A tryptophan, flanked by a lysine, stands out in this site on a DUF2867 domain-containing protein from Bacteroidota. The rest of the site is mostly helical and largely hydrophobic, and the binder is a 63-residue minibinder with two helices. All structures and binding outcomes here come from computation, not from measurement.

Target sequence: MKIRKTQISKTDLINQYLPANYTECLQCNFSSIQKITADDIMVAFWTAPPKWVDSLFKLRDILVKPFGIQGGNKGNRQELEKSIRTGGTFKFMSIAAKSDEETILCANDKHLVMYLSIKIEELNESDKQVTVSTLVKFHNLLGRAYFFIIYPFHCIIVKTMLKSVLKKLKQ

Starting binder: DIILDEMLEIMKAQLERLIEELIKAARKKSKKSKKGRKREKELESARELLEEIFREMKEDLND

Folding the sequences together gives this model.
Amino acid sequence: MKIRKTQISKTDLINQYLPANYTECLQCNFSSIQKITADDIMVAFWTAPPKWVDSLFKLRDILVKPFGIQGGNKGNRQELEKSIRTGGTFKFMSIAAKSDEETILCANDKHLVMYLSIKIEELNESDKQVTVSTLVKFHNLLGRAYFFIIYPFHCIIVKTMLKSVLKKLKQ
Amino acid sequence: DIILDEMLEIMKAQLERLIEELIKAARKKSKKSKKGRKREKELESARELLEEIFREMKEDLND
């Protein structure tokens, strides 16, 4: 299972939020005969992170507290799953858009807005392609500085989560 | 693997430096207020949390 970098496609639903200050698009092919939706992958991302990822969000919240940057969201698993699947809002996060193949989460505050898209395409009955896209717009210089610090952590987190989720789904 | 280990050490060192600068600022404020003293204690715990995070991250990435 190999994760590769690519660019946001003109046919991706997240394309409507361009232009942006930062974009990242990671893509991976995998095999499964299960029916897997973008919502399934999004739910797994937010409800089953590695322990160190949870700890990293705690550290982030401590460090950014005086700068007015919105704190991380660690809510009830069932409530979060329901919000993702119904297109609802949970604290400072919301589902910005959905299509048959793509679900987009938005996290917005005074300093920056981040969109996280998960798109899943059926190449045939068993071969699937998942694309995780990140799009960030800075509202001010503090948002830009904050993102520059967290950027390498974000890259590692997305790759780690995608590998973990896909290993589970390939069975 | 060597490149990943070096990148992780750089990221850790940068956060350690940031935390130390924040602690310095909080110590100045701690002399004046209860809020400043609470902030200083919070940042001291962040130092320990950082060590835990990078230890666990390295273990996960080596699996």

Each design mutates the incumbent, the best binder so far.

## Design 1: Glu56

Binder Glu56 forms a salt bridge with target Lys51 and rests against Trp52. What does tryptophan in place of Glu56 do?

Predicted binding is reduced. The new ring touches both target residues, but losing the negative charge probably costs more than the packing returns.

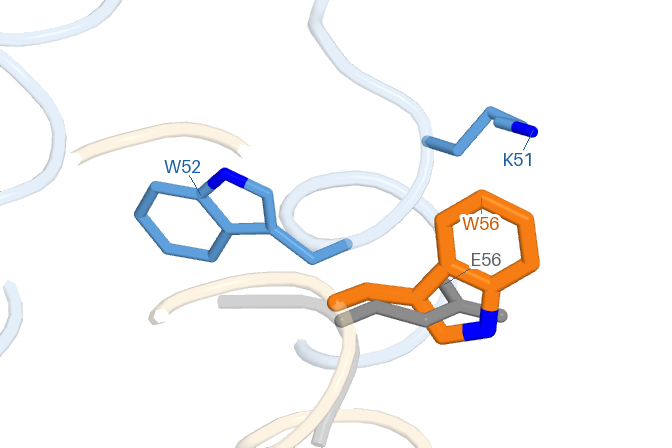
Tryptophan (orange) in place of Glu56 (gray), with target Lys51 and Trp52 (blue). These views use one predicted model apiece and draw its polar contacts as dashes; the description keeps to bonds found in a majority of the models.

## Design 2: Met11

Binder Met11 lies against target Pro152, Phe153 and Ile156. How does lysine in place of Met11 fare?

Predicted affinity is about the same, so the incumbent stays. Lysine keeps target Pro152 and Phe153 but loses Ile156; its flexible carbon chain may stand in for methionine's.

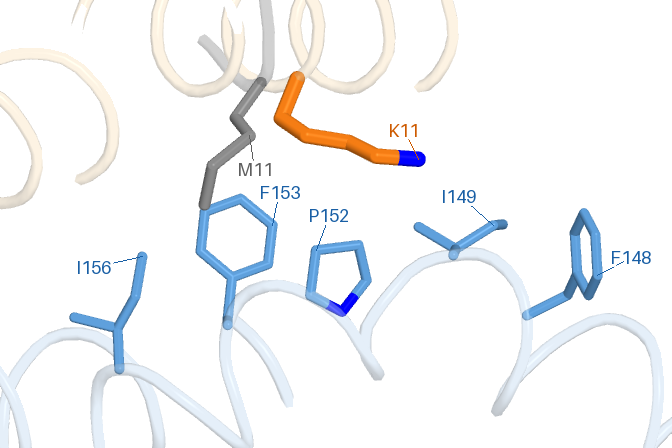
Lysine in place of Met11, near target Pro152, Phe153 and Ile156.

## Design 3: Four aromatics

Binder Met11 meets the target's Phe153 patch, while Glu56, Met57 and Asp60 touch target Trp52. What follows from tryptophan in place of Met11, phenylalanine in place of Met57, and tyrosines in place of Glu56 and Asp60?

The modelled interaction gets weaker. All four rings find contacts, but the salt bridge to target Lys51 and hydrogen bond to Trp52 vanish, and binder Leu15 and Phe54 leave target Phe153. No single mutation can be blamed.

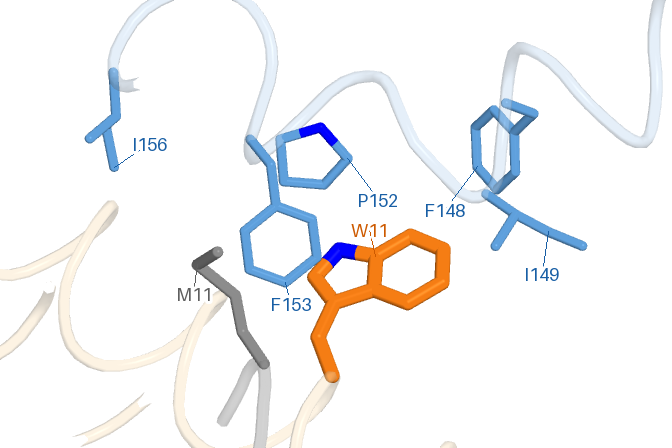
Tryptophan in place of Met11, near target Ile149 and Phe153.

## Design 4: Ala25

Binder Ala25 makes no lasting target contact. Does valine in place of Ala25 matter?

Predicted binding is essentially unchanged. Valine makes no lasting contact either, which probably explains the result.

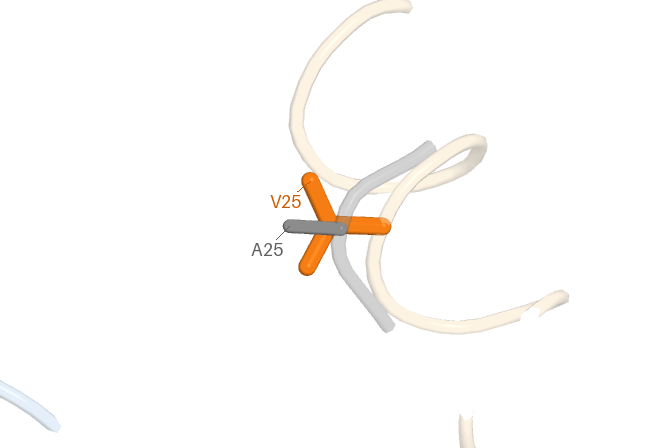
Valine in place of Ala25, with no target residue close enough to draw.

## Design 5: Leu49

Binder Leu49 leans on target Lys58 and Leu59. What about phenylalanine in place of Leu49?

The modelled interaction holds level. The ring finds no steady partner, but new contacts elsewhere, including binder Leu22 with target Phe67, may compensate.

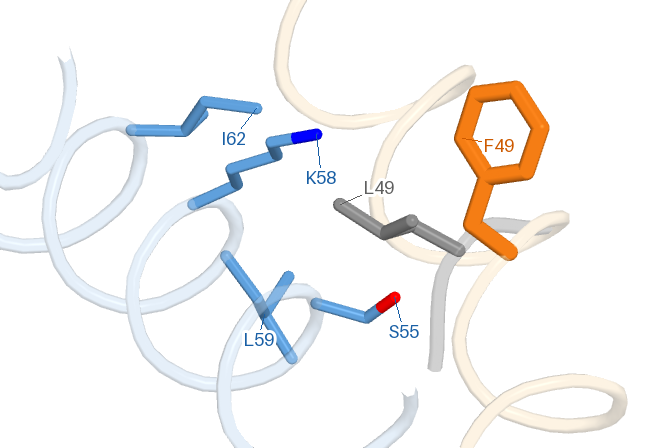
Phenylalanine in place of Leu49, near target Lys58 and Leu59.

## Design 6: Arg39

Binder Arg39 hydrogen-bonds to the backbone of target Ile62 and touches Pro66. What happens with phenylalanine in place of Arg39?

Predicted affinity hardly moves. The ring lies against target Ile62, Lys65 and Pro66, perhaps offsetting the lost bond.

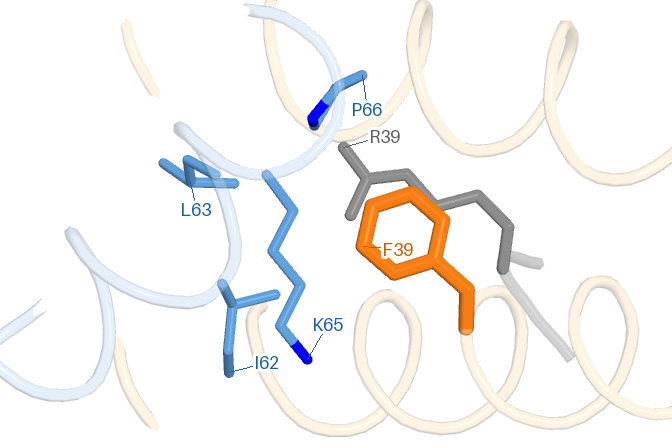
Phenylalanine in place of Arg39, with target Ile62, Lys65 and Pro66.

## Design 7: Charge at Arg39

Glutamate in place of Arg39 reverses the charge of the residue touching target Ile62 and Pro66. With what effect?

Predicted binding is about unchanged. Glutamate has no stable target contact, suggesting that arginine's contacts are dispensable here.

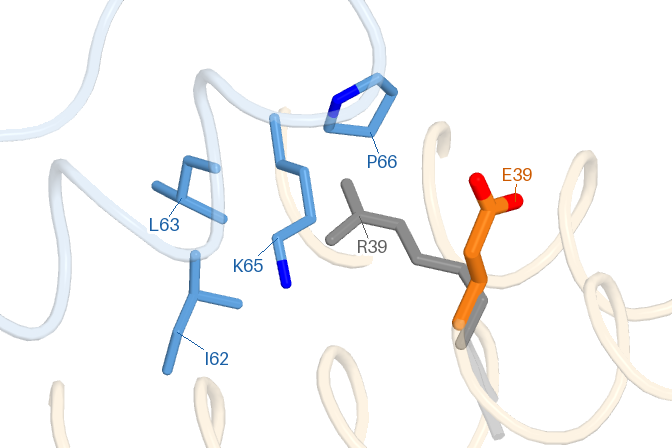
Glutamate in place of Arg39, with target Ile62, Lys65 and Pro66.

## Design 8: Leu43

Binder Leu43 only grazes target Ile62 and Leu63. How does asparagine in place of Leu43 compare?

It is expected to hurt. Asparagine brushes only Ile62, and binder Ile19 loses target Leu63. That loss also occurs in neutral designs 2 and 4, so the contacts offer little explanation.

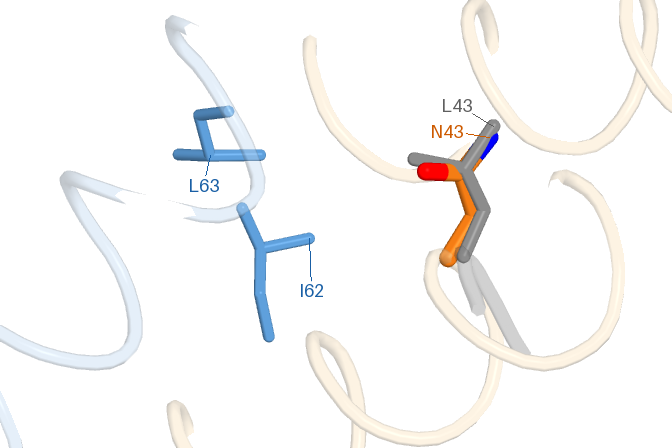
Asparagine in place of Leu43, with target Ile62 and Leu63.

## Design 9: Both helices

Binder Leu15 touches target Phe153, Arg39 bonds to target Ile62, and Glu56 and Asp60 flank target Trp52. What comes of phenylalanine in place of Leu15, alanine in place of Arg39, and asparagines in place of Glu56 and Asp60?

Predicted affinity decreases sharply. The binder cannot be placed reliably, so there are no contacts to interpret, and the four effects cannot be separated.

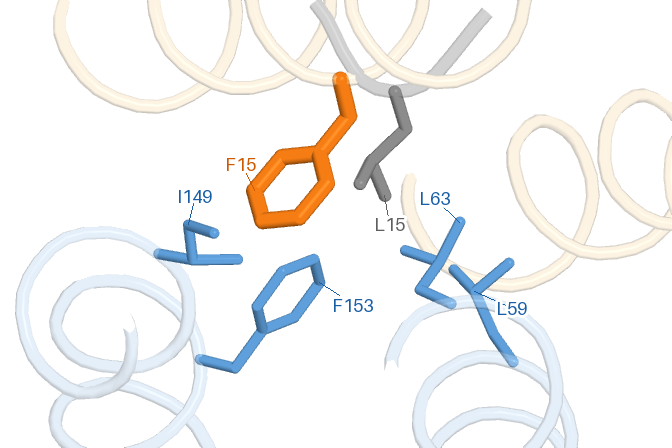
Phenylalanine in place of Leu15, with target Leu59, Leu63, Ile149 and Phe153.

## Design 10: Branching at Arg39

The incumbent's Arg39 still reaches target Ile62 and Pro66. What does valine in place of Arg39 bring?

Predicted binding is reduced. Valine keeps only Pro66, but glutamate keeps neither without penalty, so lost contacts do not explain this.

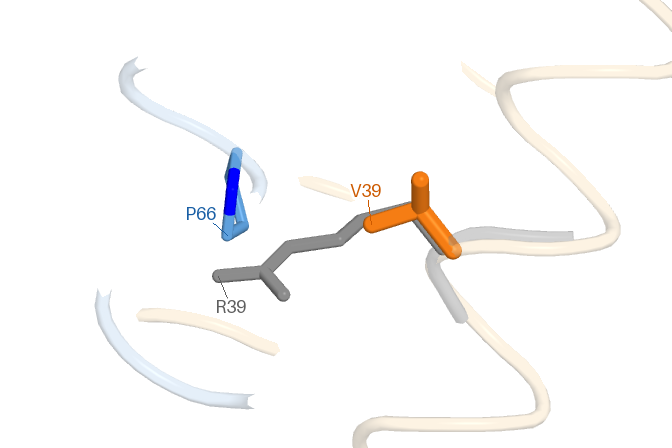
Valine in place of Arg39 near target Pro66, with the old binder laid onto the new pose.

## Design 11: Leu22

Binder Leu22 sits against target Leu63. How does glutamine in place of Leu22 fare?

Predicted binding is improved, and this becomes the incumbent. Glutamine keeps the contact and adds a hydrogen bond to Leu63's backbone, while binder Leu18 also meets Leu63. The amide probably helps by reaching a polar group that leucine cannot bond to.

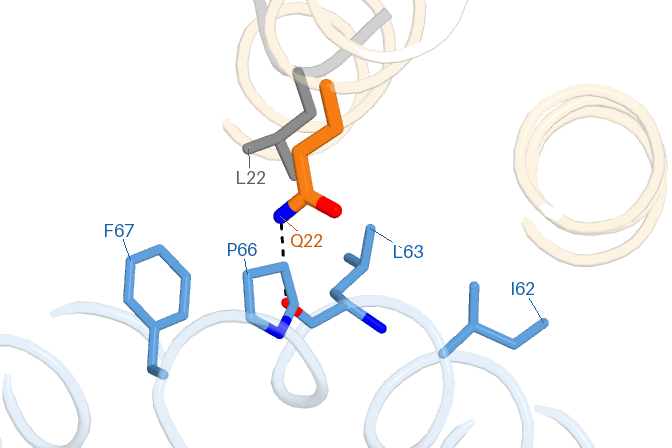
Glutamine in place of Leu22, with target Ile62, Leu63, Pro66 and Phe67.

## Design 12: Gln22 and the second helix

Binder Gln22 bonds to target Leu63, Ile53 touches target Ser55, Leu56 and Leu59, and Met57 and Leu61 share target Ile156. What results from threonine in place of Gln22, valine in place of Met57, and glutamines in place of Ile53 and Leu61?

The modelled interaction gets much weaker. No dependable bound arrangement emerges. Stripping so much hydrophobic surface at once may be responsible.

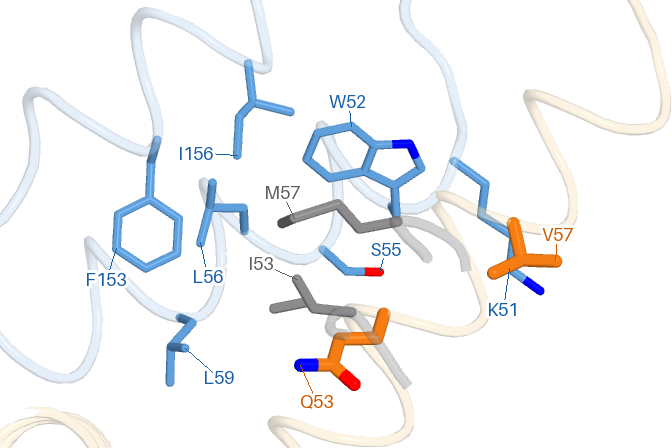
Glutamine in place of Ile53 and valine in place of Met57, laid onto the earlier pose near target Trp52, Leu56 and Phe153.

## Design 13: Arg47

Binder Arg47 has no steady partner on the target. Does leucine in place of Arg47 change anything?

Predicted affinity stays roughly level. Leucine likewise finds no partner, and the incumbent stands.

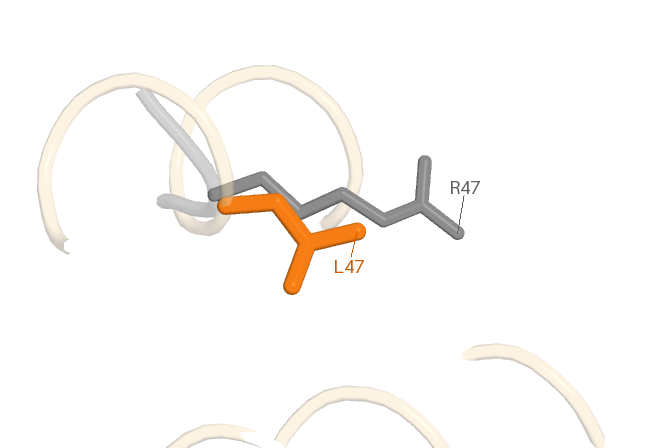
Leucine in place of Arg47, with no target residue close enough to draw.

## Design 14: Length at Glu56

In this incumbent, Glu56 touches target Trp52 and hydrogen-bonds to its backbone. What about aspartate in place of Glu56?

Predicted binding is practically unchanged. Aspartate loses the bond but still touches Trp52, now joined by binder Asp60. Alongside design 1, this suggests that either acid suits the position better than a bulky ring.

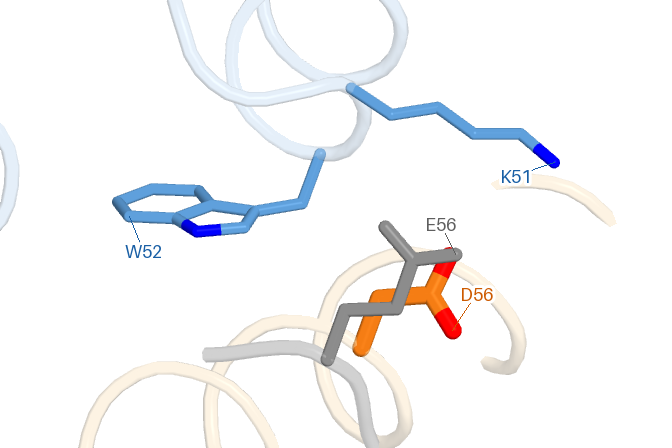
Aspartate in place of Glu56, with target Lys51 and Trp52.

## Design 15: An amide at Arg39

Binder Arg39 contacts target Ile62 and Pro66 but lies near the similarly charged target Lys65. What does asparagine in place of Arg39 do?

Predicted affinity decreases. Asparagine makes no lasting contact, but neither does the tolerated glutamate, so the cause is unclear.

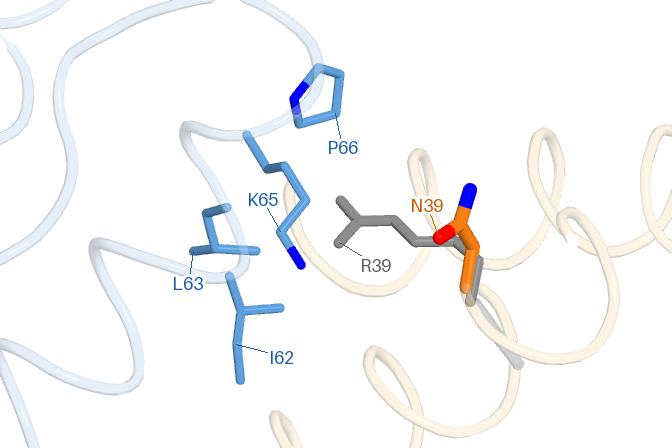
Asparagine in place of Arg39, with target Ile62, Lys65 and Pro66.

## Design 16: Size at Met11

Binder Met11 still spans target Pro152, Phe153 and Ile156. How does tryptophan in place of Met11 fare alone?

The mutation is expected to hurt. Tryptophan cedes Ile156 to binder Leu8, and binder Glu52 loses its salt bridge with target Lys51. A rigid ring may fit less easily than flexible methionine or lysine.

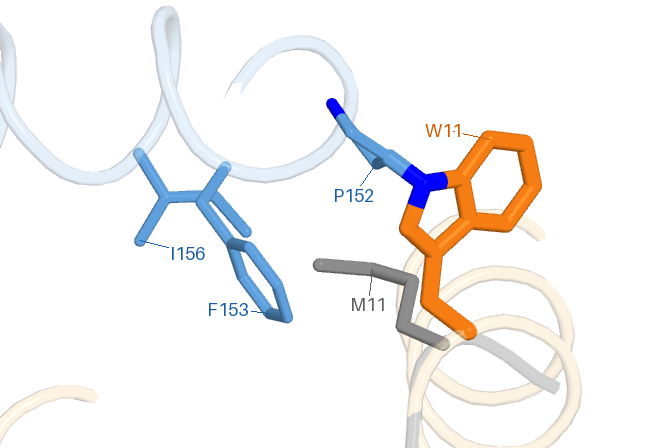
Tryptophan in place of Met11, with target Pro152, Phe153 and Ile156.

## Design 17: Ile53

Binder Ile53 nestles against target Ser55, Leu56 and Leu59. What follows from threonine in place of Ile53?

The modelled interaction gets stronger, and the mutation is kept. Threonine retains Ser55 and Leu56, binder Met57 trades target Ile156 for Leu56, and binder Asp60 replaces Glu56 against target Trp52. The smaller side chain may let the helix settle more comfortably.

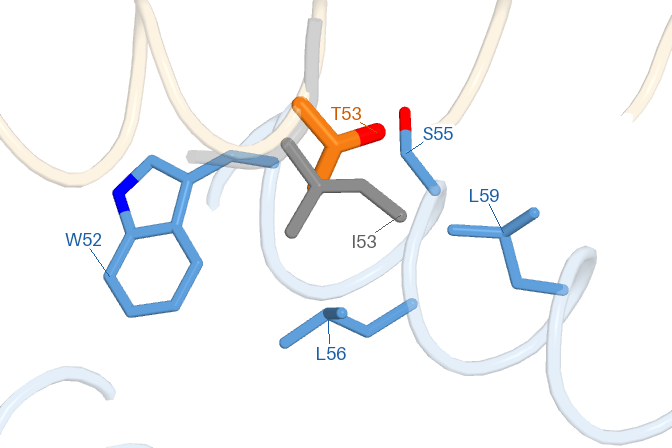
Threonine in place of Ile53, with target Trp52, Ser55, Leu56 and Leu59.

## Design 18: Four scattered positions

Binder Ile2, Glu9, Gln14 and Arg47 all lack steady target contacts. What happens with proline in place of Ile2, aspartate in place of Glu9, and methionines in place of Gln14 and Arg47?

Predicted affinity increases, and all four carry forward. Only Met14 engages the target, at Ile149 and Phe153, while binder Glu56 regains target Trp52. Wider hydrophobic coverage is a plausible reason, though no design isolates it.

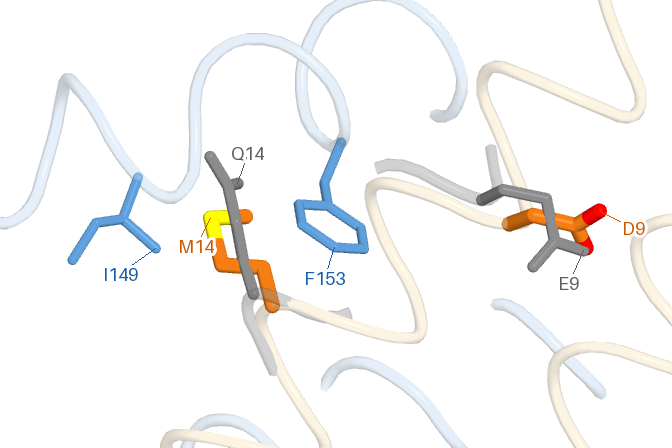
Methionine in place of Gln14 and aspartate in place of Glu9, with target Ile149 and Phe153.

## Design 19: Leu18

Binder Leu18 just brushes target Leu63 and Ile149. How does isoleucine in place of Leu18 compare?

Predicted binding is about unchanged, so leucine stays. Isoleucine contacts both residues more fully, without evident benefit.

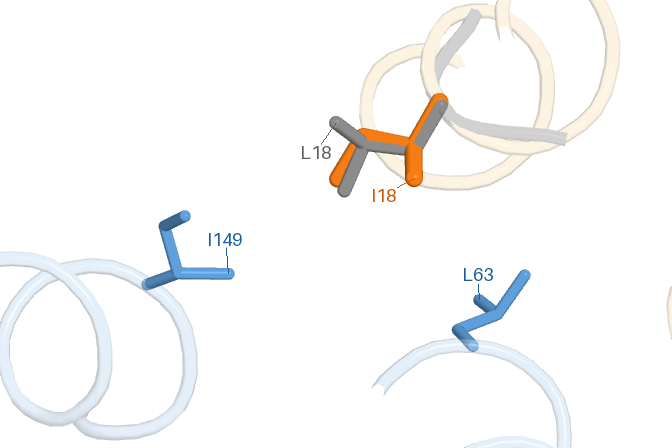
Isoleucine in place of Leu18, with target Leu63 and Ile149.

## What the target favors

The best binder is design 18, with predicted binding greatly improved over the start. It carries Gln22, Thr53, Pro2, Asp9, Met14 and Met47.

Final binder: DPILDEMLDIMKAMLERLIEEQIKAARKKSKKSKKGRKREKELESAMELLEETFREMKEDLND

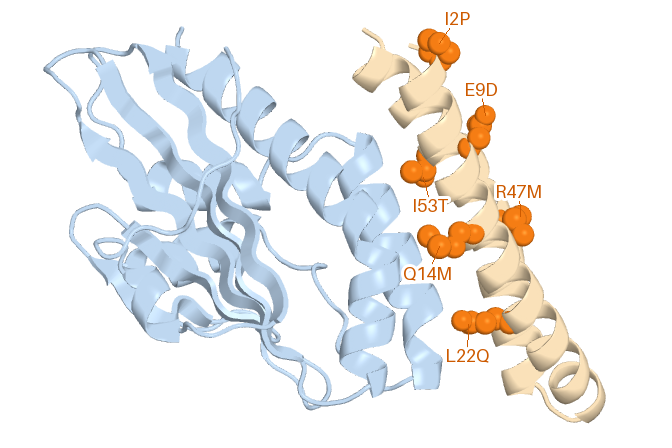
The final complex, with the target pale blue, the binder pale orange and the side chains that differ from the start as orange spheres.

On the binder's first helix, the predictions favor flexible, largely hydrophobic side chains at 11, 14 and 15 around target Phe153, and glutamine at 22 to bond with the backbone of target Leu63. On the second, they favor small threonine at 53, set among nonpolar residues at 46, 49, 50, 54, 57 and 61 that cover the target from Ile62 to Trp52 and Ile156. Acids line the edges: binder Glu42 pairs with target Lys65, Glu56 with target Lys51, and Asp60 hydrogen-bonds to target Trp52.

The predictions disfavor tryptophan at binder positions 11 or 56, asparagine at 43, and valine or asparagine at 39, where arginine, phenylalanine and glutamate are all tolerated. They also argue against replacing several established contact residues at once.